Researcher: The target is the bifunctional inhibitor/plant lipid transfer protein/seed storage helical domain-containing protein from Phaseolus vulgaris.

Target sequence: MVWPTRLSEGQMPASCDEYNPLFSPCVPYLVNPDFGIPSPRCCAGAAQVFGKANNPAAIQKLCTCLVVTMPSLSFKPQKLTQLSAACKIKLLFPIDKCIKA

Starting antibody Fv: VH: EVQLVESGGGLVQPGGSLRLSCAASGFTSSDLDMHWVRQAPGKGLEWVAYIIAEYSYTSYADSVKGRFTISADTSKNTAYLQMNSLRAEDTAVYYCARVSDGDGEYIDYWGQGTLVTVSS VL: DIQMTQSPSSLSASVGDRVTITCRASQSIGDSLAWYQQKPGKAPKLLIYSASSLQSGVPSRFSGSRSGTDFTLTISSLQPEDFATYYCQQYAGLPYTFGQGTKVEIK

Predicted complex (target, then binder):
């Protein structure tokens, strides 16, 4: 199972390339509602991704990239909230609302 | 040939400090993705700490959080465990262990271990 | 945290016996379970990863299986070099946790 950039990447904006290798380990967790534990590499990558979202422009960029990516993976916004909690990452913004838009 | 060599163990009084080193060589990947696992005399295995140097990611067992610090020097392919405020229950053989390069994040190589004895 | 309950804590067996050791995870971990062998004074050695995959260089008499959250290590015909302590370990999430160990002794 791979991040969309491996199979259908041609649709992802170039500005989102920095997130792909960081979030790729999280794909098994995000797309599988029954796989309940994010791996250590997933948590490490997620911490860097969410850490970059520390100002309004960075938050908007992350939200844009998630909106482009989420439909192709069919993951639920709740999995992102669960991910941050399971990895003990403090989010400075409501990431689930960014995807619901 | 792959090797993990721990060093820095020894006898220390309660409240003291030690710094363990784990030198890695012979691996095809340059990533330092390393665990420390300890084993008290006659007891089972207990995970202690984890580092992914590339991500500046660290994680600790609750029993050592705030007292131990894991770090890495990628230029030397070496991971470290700084142990402060040592207690008698920290007495153990400390192993460094490498995560597999494969699909899983399982440990596939262990060092020989270094003994830490905390005794008054 | 994920608890790994390993049983039995020890067993006595003869060369040639079939030996089974079990571990139960307190929650779903998928196939993210490894089995290690440890001889006195030595580091653990990986036997099985991903619940059932045999590590390179490990004899085929070792096998692993999963049923839900129950995991089994089997030694089909015990050999003299197999007398050791065995540990399961989940690597689905941190903190990594180990079973309490099973000491396999000669009868």

Modeller: The structures and binding effects here are all computed predictions, not measurements.

Researcher: Numbering each chain sequentially, the first candidate changes VH D to G at position 33, in CDR-H1, and VH S to T at position 56, in CDR-H2. The aspartate forms a salt bridge with target R41, and the serine grazes target Q48. Is it predicted to bind less well than the start?

Modeller: Yes, less well, so the start remains the working design. No reliable pose emerges. Losing the salt bridge may hurt, but the mutations cannot be judged separately.

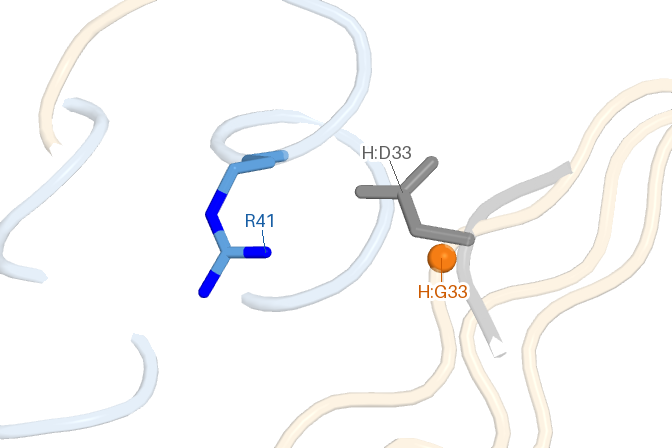
VH D to G at position 33 beside target R41, with the old side chain gray, the new orange and the target blue. Only one of the repeated predictions is pictured each time, with dashes for its possible hydrogen bonds; a bond that most other predictions lack is treated as absent in the text.

Researcher: VH I52, in CDR-H2, rests against target R41. Can I to L at position 52 out-bind the working design in the model?

Modeller: No, it falls far short, with no dependable pose. Leucine's different branching may fit poorly in these particular surroundings, though no contacts confirm that.

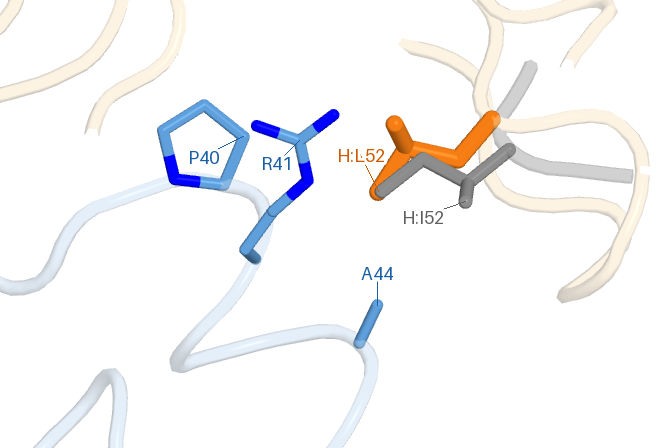
VH I to L at position 52, with target P40, R41 and A44.

Researcher: VH E105, in CDR-H3, lies against target R41 and hydrogen-bonds to its backbone and to target S39. Does E to T at position 105 strengthen predicted binding?

Modeller: No, it weakens. The pose is uncertain, but threonine is probably too short to make the same hydrogen bonds.

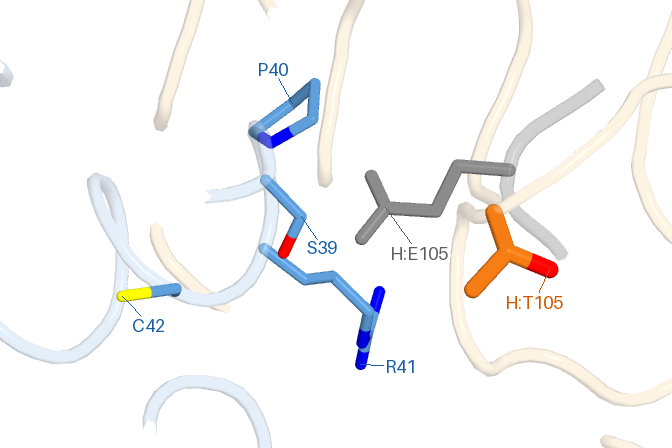
VH E to T at position 105, with target S39 through C42.

Researcher: Next come VH D to Q at position 33, the partner of target R41, and VH Y to T at position 55. That CDR-H2 tyrosine covers target L22, A44, G45 and Q48, with a backbone hydrogen bond to Q48. True or false: predicted binding changes very little.

Modeller: False; it deteriorates sharply, and the complex cannot be placed reliably. Removing both a charge and a broad ring may weaken the hold on the target helix.

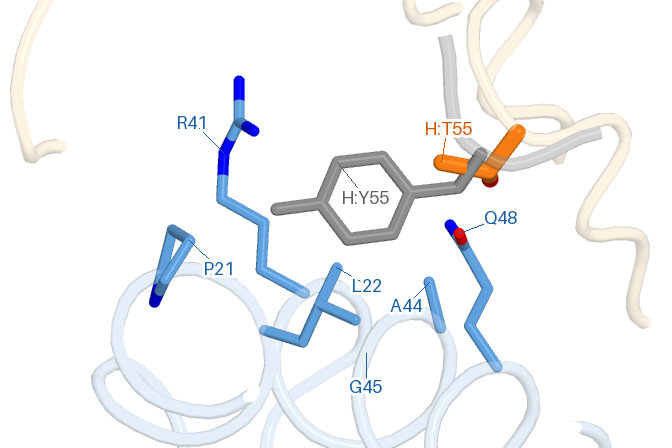
VH Y to T at position 55, with target L22, A44, G45 and Q48.

Researcher: At that same helix-facing tyrosine, is VH Y to I at position 55 tolerated without loss of predicted affinity?

Modeller: Yes, it is about unchanged, and the working design stays. Isoleucine keeps target A44 and Q48 and the backbone hydrogen bond, but loses target L22 and G45, while VH I52 comes away from target R41. An aromatic ring seems dispensable here.

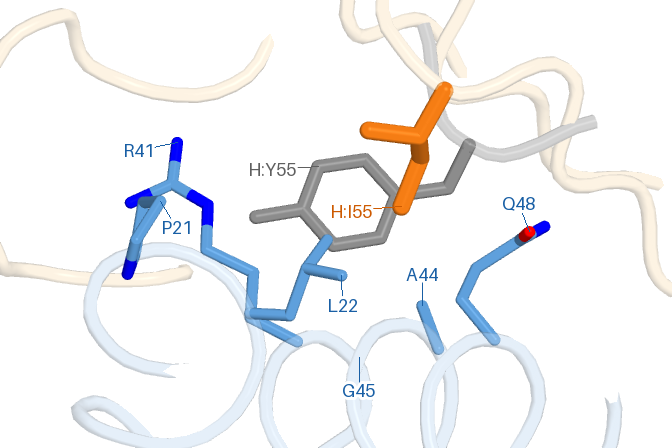
VH Y to I at position 55, with target L22, A44, G45 and Q48.

Researcher: Take VH I to S at position 52 with VL L to P at position 94, in CDR-L3. The old residues touch target R41 and P40, respectively. Is this candidate expected to bind less well?

Modeller: Yes, far less well, with no trustworthy pose. Serine removes nonpolar bulk and proline constrains the backbone, so either could disturb the fit.

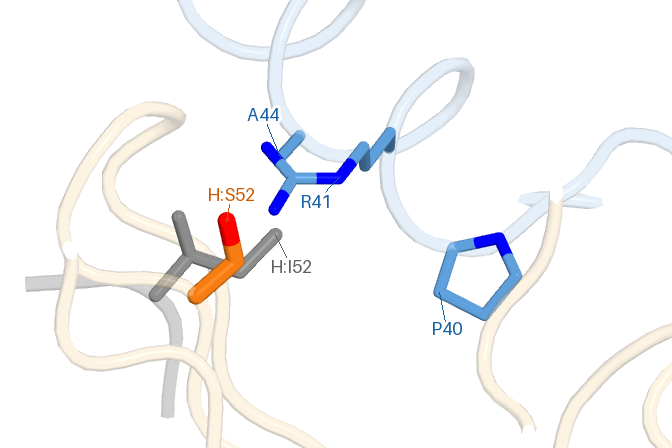
VH I to S at position 52, overlaid on the earlier design's pose, with target P40, R41 and A44.

Researcher: Now pair VH D to S at position 33 with VH S to P at position 56, replacing the residues that bridge to target R41 and brush target Q48. Can this out-bind the working design?

Modeller: No, it roughly ties in the prediction and is not kept. VH S33 hardly reaches target R41, but VH D31 takes over the salt bridge. VH P56 makes a backbone hydrogen bond to target Q48 as VH Y55 loses its own, along with its contact to target G45. VH Y57 gains target A47. These gains plausibly offset the losses.

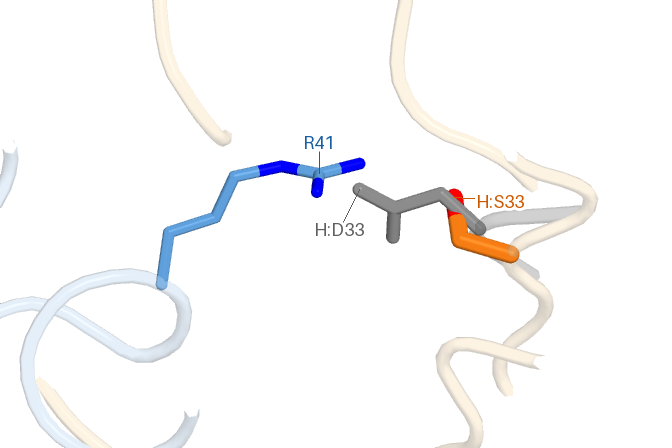
VH D to S at position 33, with target R41.

Researcher: VH Y50, in CDR-H2, sits against target P40, and VL S28, in CDR-L1, skims target I37. Does VH Y to V at position 50 with VL S to G at position 28 strengthen modelled binding?

Modeller: No, it gets weaker, and the pose is unresolved. Aromatic rings often stack well on proline, which valine cannot mimic, though glycine might also loosen its loop.

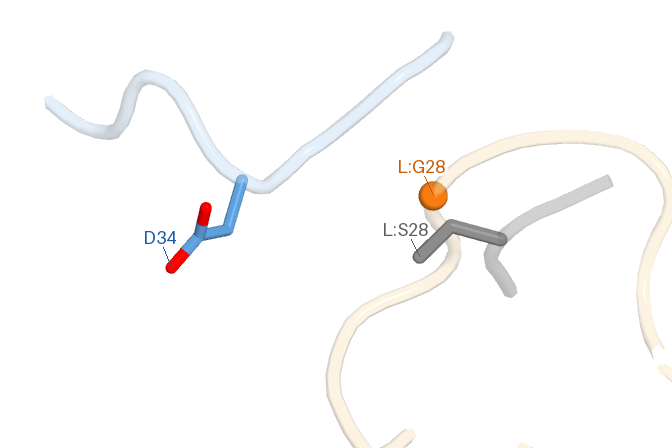
VL S to G at position 28, with target D34.

Researcher: VH Y57, in CDR-H2, contacts target C43 and A44. True or false: Y to F at position 57 changes predicted binding very little.

Modeller: False; it deteriorates. Only the hydroxyl is removed, which suggests that it matters, but without a reliable pose its role is unclear.

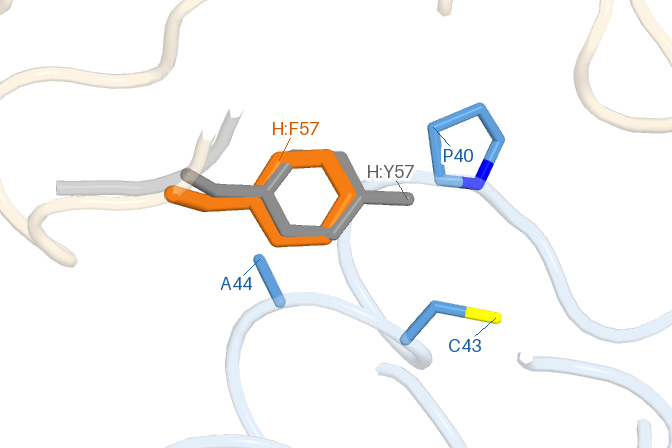
VH Y to F at position 57, with target P40, C43 and A44.

Researcher: VH Y50 and VL Y96, in CDR-L3, both press on target P40. Is VH Y to V at position 50 with VL Y to H at position 96 tolerated?

Modeller: No, much predicted affinity is lost, and no clear pose remains. Replacing both tyrosines with smaller residues probably leaves the proline poorly enclosed.

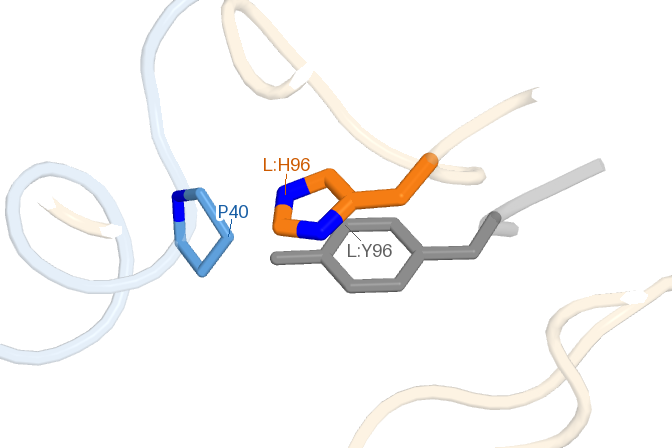
VL Y to H at position 96, with target P40.

Researcher: Consider VH Y to I at position 57, against target C43 and A44, plus VL L to I at position 94, against target P40. Does this candidate bind less well in the model?

Modeller: Yes, much less well, without a credible pose. Both replacements are hydrophobic, so greasiness alone seems insufficient at one or both sites.

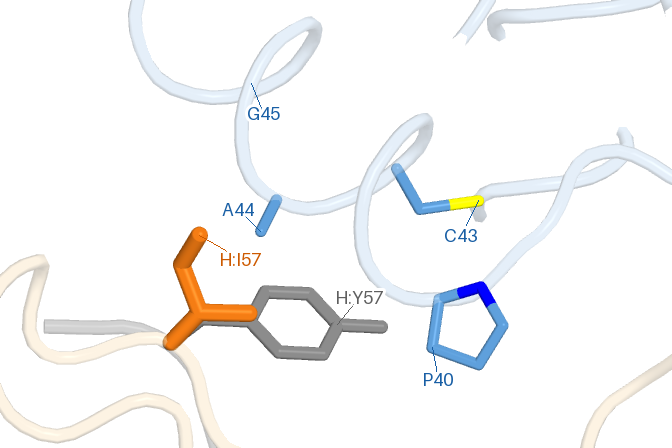
VH Y to I at position 57, overlaid on the earlier design's pose, with target P40, C43, A44 and G45.

Researcher: Another candidate has VH D to W at position 33, opposite target R41, and VH Y to L at position 55, over target L22, A44, G45 and Q48. Can it out-bind the working design?

Modeller: No, it is predicted to fall far short, and its placement is uncertain. Bulky, uncharged tryptophan may crowd the arginine, but its effect is not isolated.

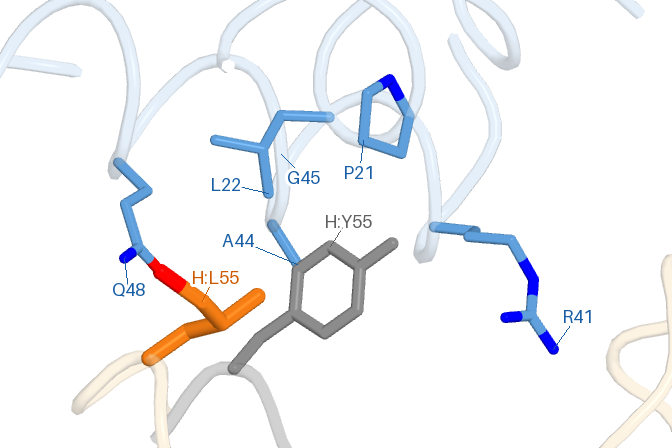
VH Y to L at position 55, with target L22, A44, G45 and Q48.

Researcher: At the salt bridge to target R41, does VH D to E at position 33 alone strengthen binding?

Modeller: Yes, predicted binding strengthens, and this becomes the working design. Glutamate keeps the bridge and also lies along target R41. VH S100 and G104 gain backbone hydrogen bonds to that arginine, while VH I52 loses its contact with it. The extra methylene may let the arginine settle against CDR-H3.

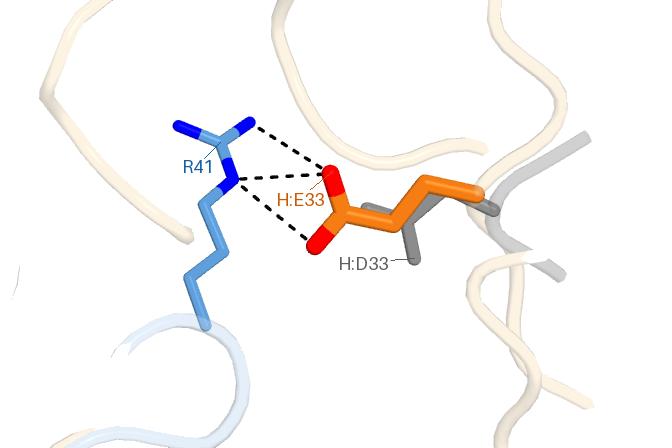
VH D to E at position 33, with target R41.

Researcher: VH Y55 now touches target L22, A44 and Q48, and VH V99, in CDR-H3, just reaches target R41. True or false: VH Y to E at position 55 with V to E at position 99 changes predicted binding very little.

Modeller: False; it deteriorates greatly, leaving no dependable pose. Partly burying either new charge could cost more than any attraction to the arginine repays.

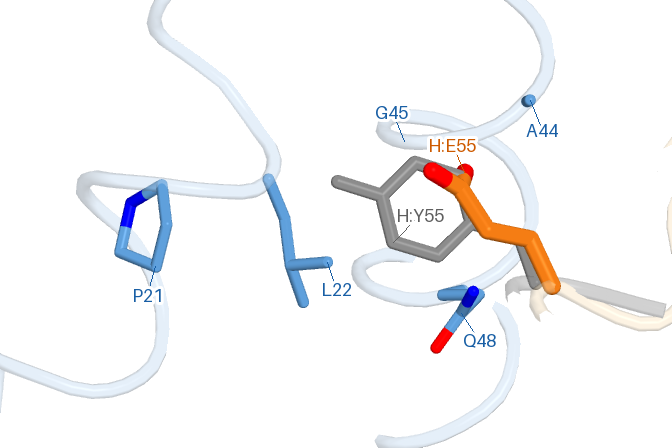
VH Y to E at position 55, with target L22, A44, G45 and Q48.

Researcher: VH I52 now only grazes target A44, and VL G30, in CDR-L1, has no consistent contact. Is VH I to L at position 52 with VL G to S at position 30 tolerated?

Modeller: Yes, and predicted affinity even improves greatly, so both join the working design. VH L52 still only grazes target A44. VL S30 meets target D34 and F35, with a hydrogen bond between its backbone and that of D34. Target D34 also gains a hydrogen bond from VL S28 and a salt bridge from framework VL R66.

This new hold on the target loop probably helps, although the serine is never tested alone. The leucine, damaging earlier, may be acceptable now that this position no longer supports target R41.

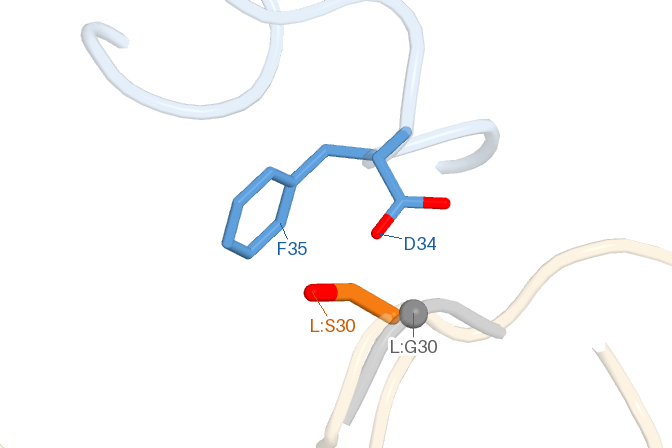
VL G to S at position 30, with target D34 and F35.

Researcher: In this design VH Y57 contacts target C43, A44 and A47. Is a candidate with Y to F at position 57 predicted to bind less well here?

Modeller: Yes, far less well. Phenylalanine keeps target C43 and A44 but loses A47, and target D34 loses its hydrogen bond to VL S28, its packing with VL S30 and its bridge to VL R66. The hydroxyl may help orient the whole Fv.

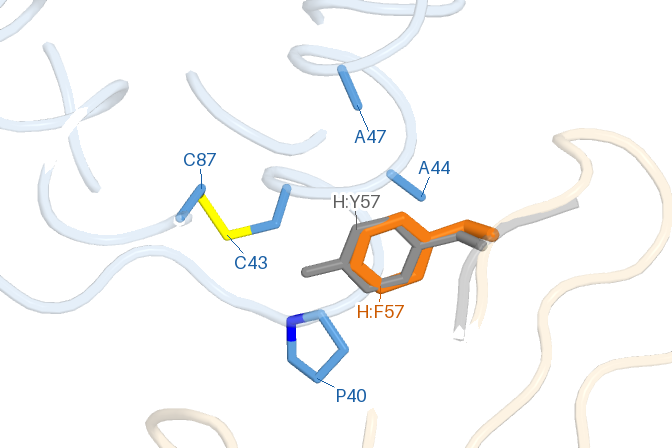
VH Y to F at position 57, with target P40, C43, A44, A47 and C87.

Researcher: VH Y55 covers target L22, A44, G45 and Q48, while VH D101, in CDR-H3, makes no lasting contact. Can VH Y to L at position 55 with D to Q at position 101 out-bind the working design?

Modeller: Yes, it is predicted to, and both are carried forward. Leucine keeps target L22, A44 and Q48 and the backbone hydrogen bond, losing G45. Glutamine makes no lasting contact either, so the contacts do not explain the gain. Leucine's acceptance here does hint that tryptophan is the problem in their earlier pairing.

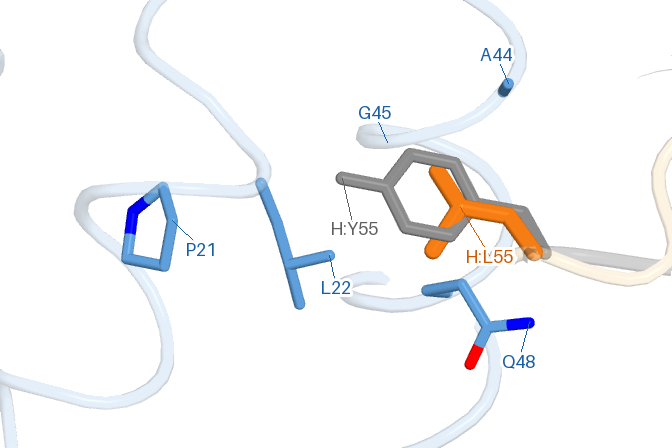
VH Y to L at position 55, with target L22, A44, G45 and Q48.

Researcher: VL S30 sits against target D34 and F35. Does S to R at position 30 strengthen predicted binding?

Modeller: No, it stays about the same, so serine remains. Arginine touches only target F35, and target D34 loses its bonds to VL S28 and R66. The contacts do not show why those losses cost so little.

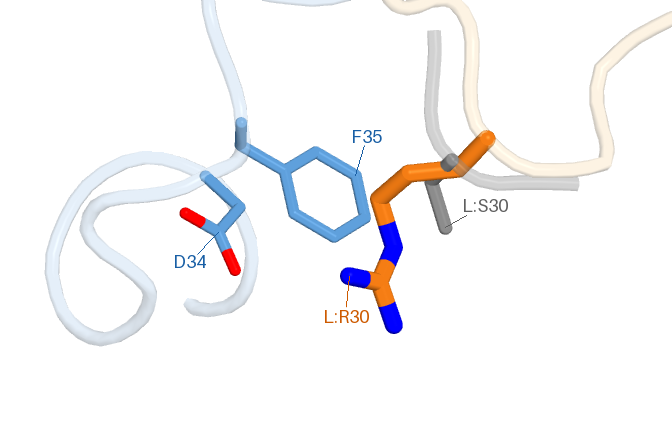
VL S to R at position 30, with target D34 and F35.

Researcher: Which design is best overall?

Modeller: The one carrying VH E33, L52, L55 and Q101 with VL S30. It has a confidently modelled interface and is predicted to bind far better than the start.

Final design: VH: EVQLVESGGGLVQPGGSLRLSCAASGFTSSDLEMHWVRQAPGKGLEWVAYILAELSYTSYADSVKGRFTISADTSKNTAYLQMNSLRAEDTAVYYCARVSQGDGEYIDYWGQGTLVTVSS VL: DIQMTQSPSSLSASVGDRVTITCRASQSISDSLAWYQQKPGKAPKLLIYSASSLQSGVPSRFSGSRSGTDFTLTISSLQPEDFATYYCQQYAGLPYTFGQGTKVEIK

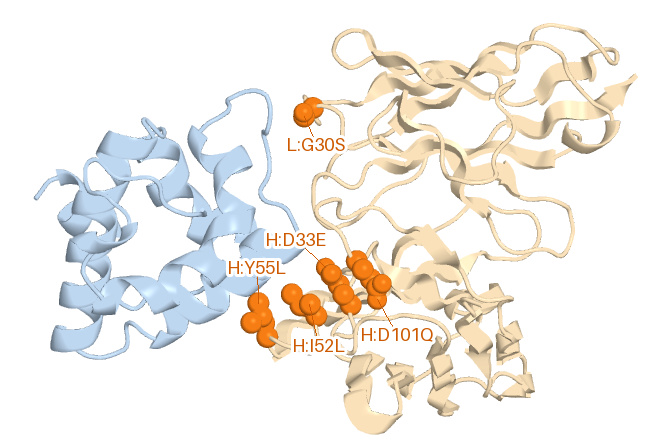
The final complex, with the target pale blue, the binder pale orange and side chains that differ from the start as orange spheres.

Researcher: What does this target want from a binder?

Modeller: The predictions favor surrounding target P40 and R41. For the proline, that means VH Y50, VL Y96 and nonpolar VL L94. For the arginine, it means long acidic side chains at VH 33 and 105, plus hydrogen bonds from the CDR-H3 backbone.

Along the target helix, they favor tyrosine at VH 57 and a sizeable hydrophobic residue at VH 55, which need not be aromatic. At target D34 and F35, the best design uses small polar VL S28 and S30, backed by positive VL R66.

They argue against removing the VH Y57 hydroxyl, swapping VH E105 for threonine, shrinking the tyrosines around target P40, or adding acids at VH 55 and 99 together. VH 52 calls for caution, since leucine's effect there appears to depend on the rest of the interface.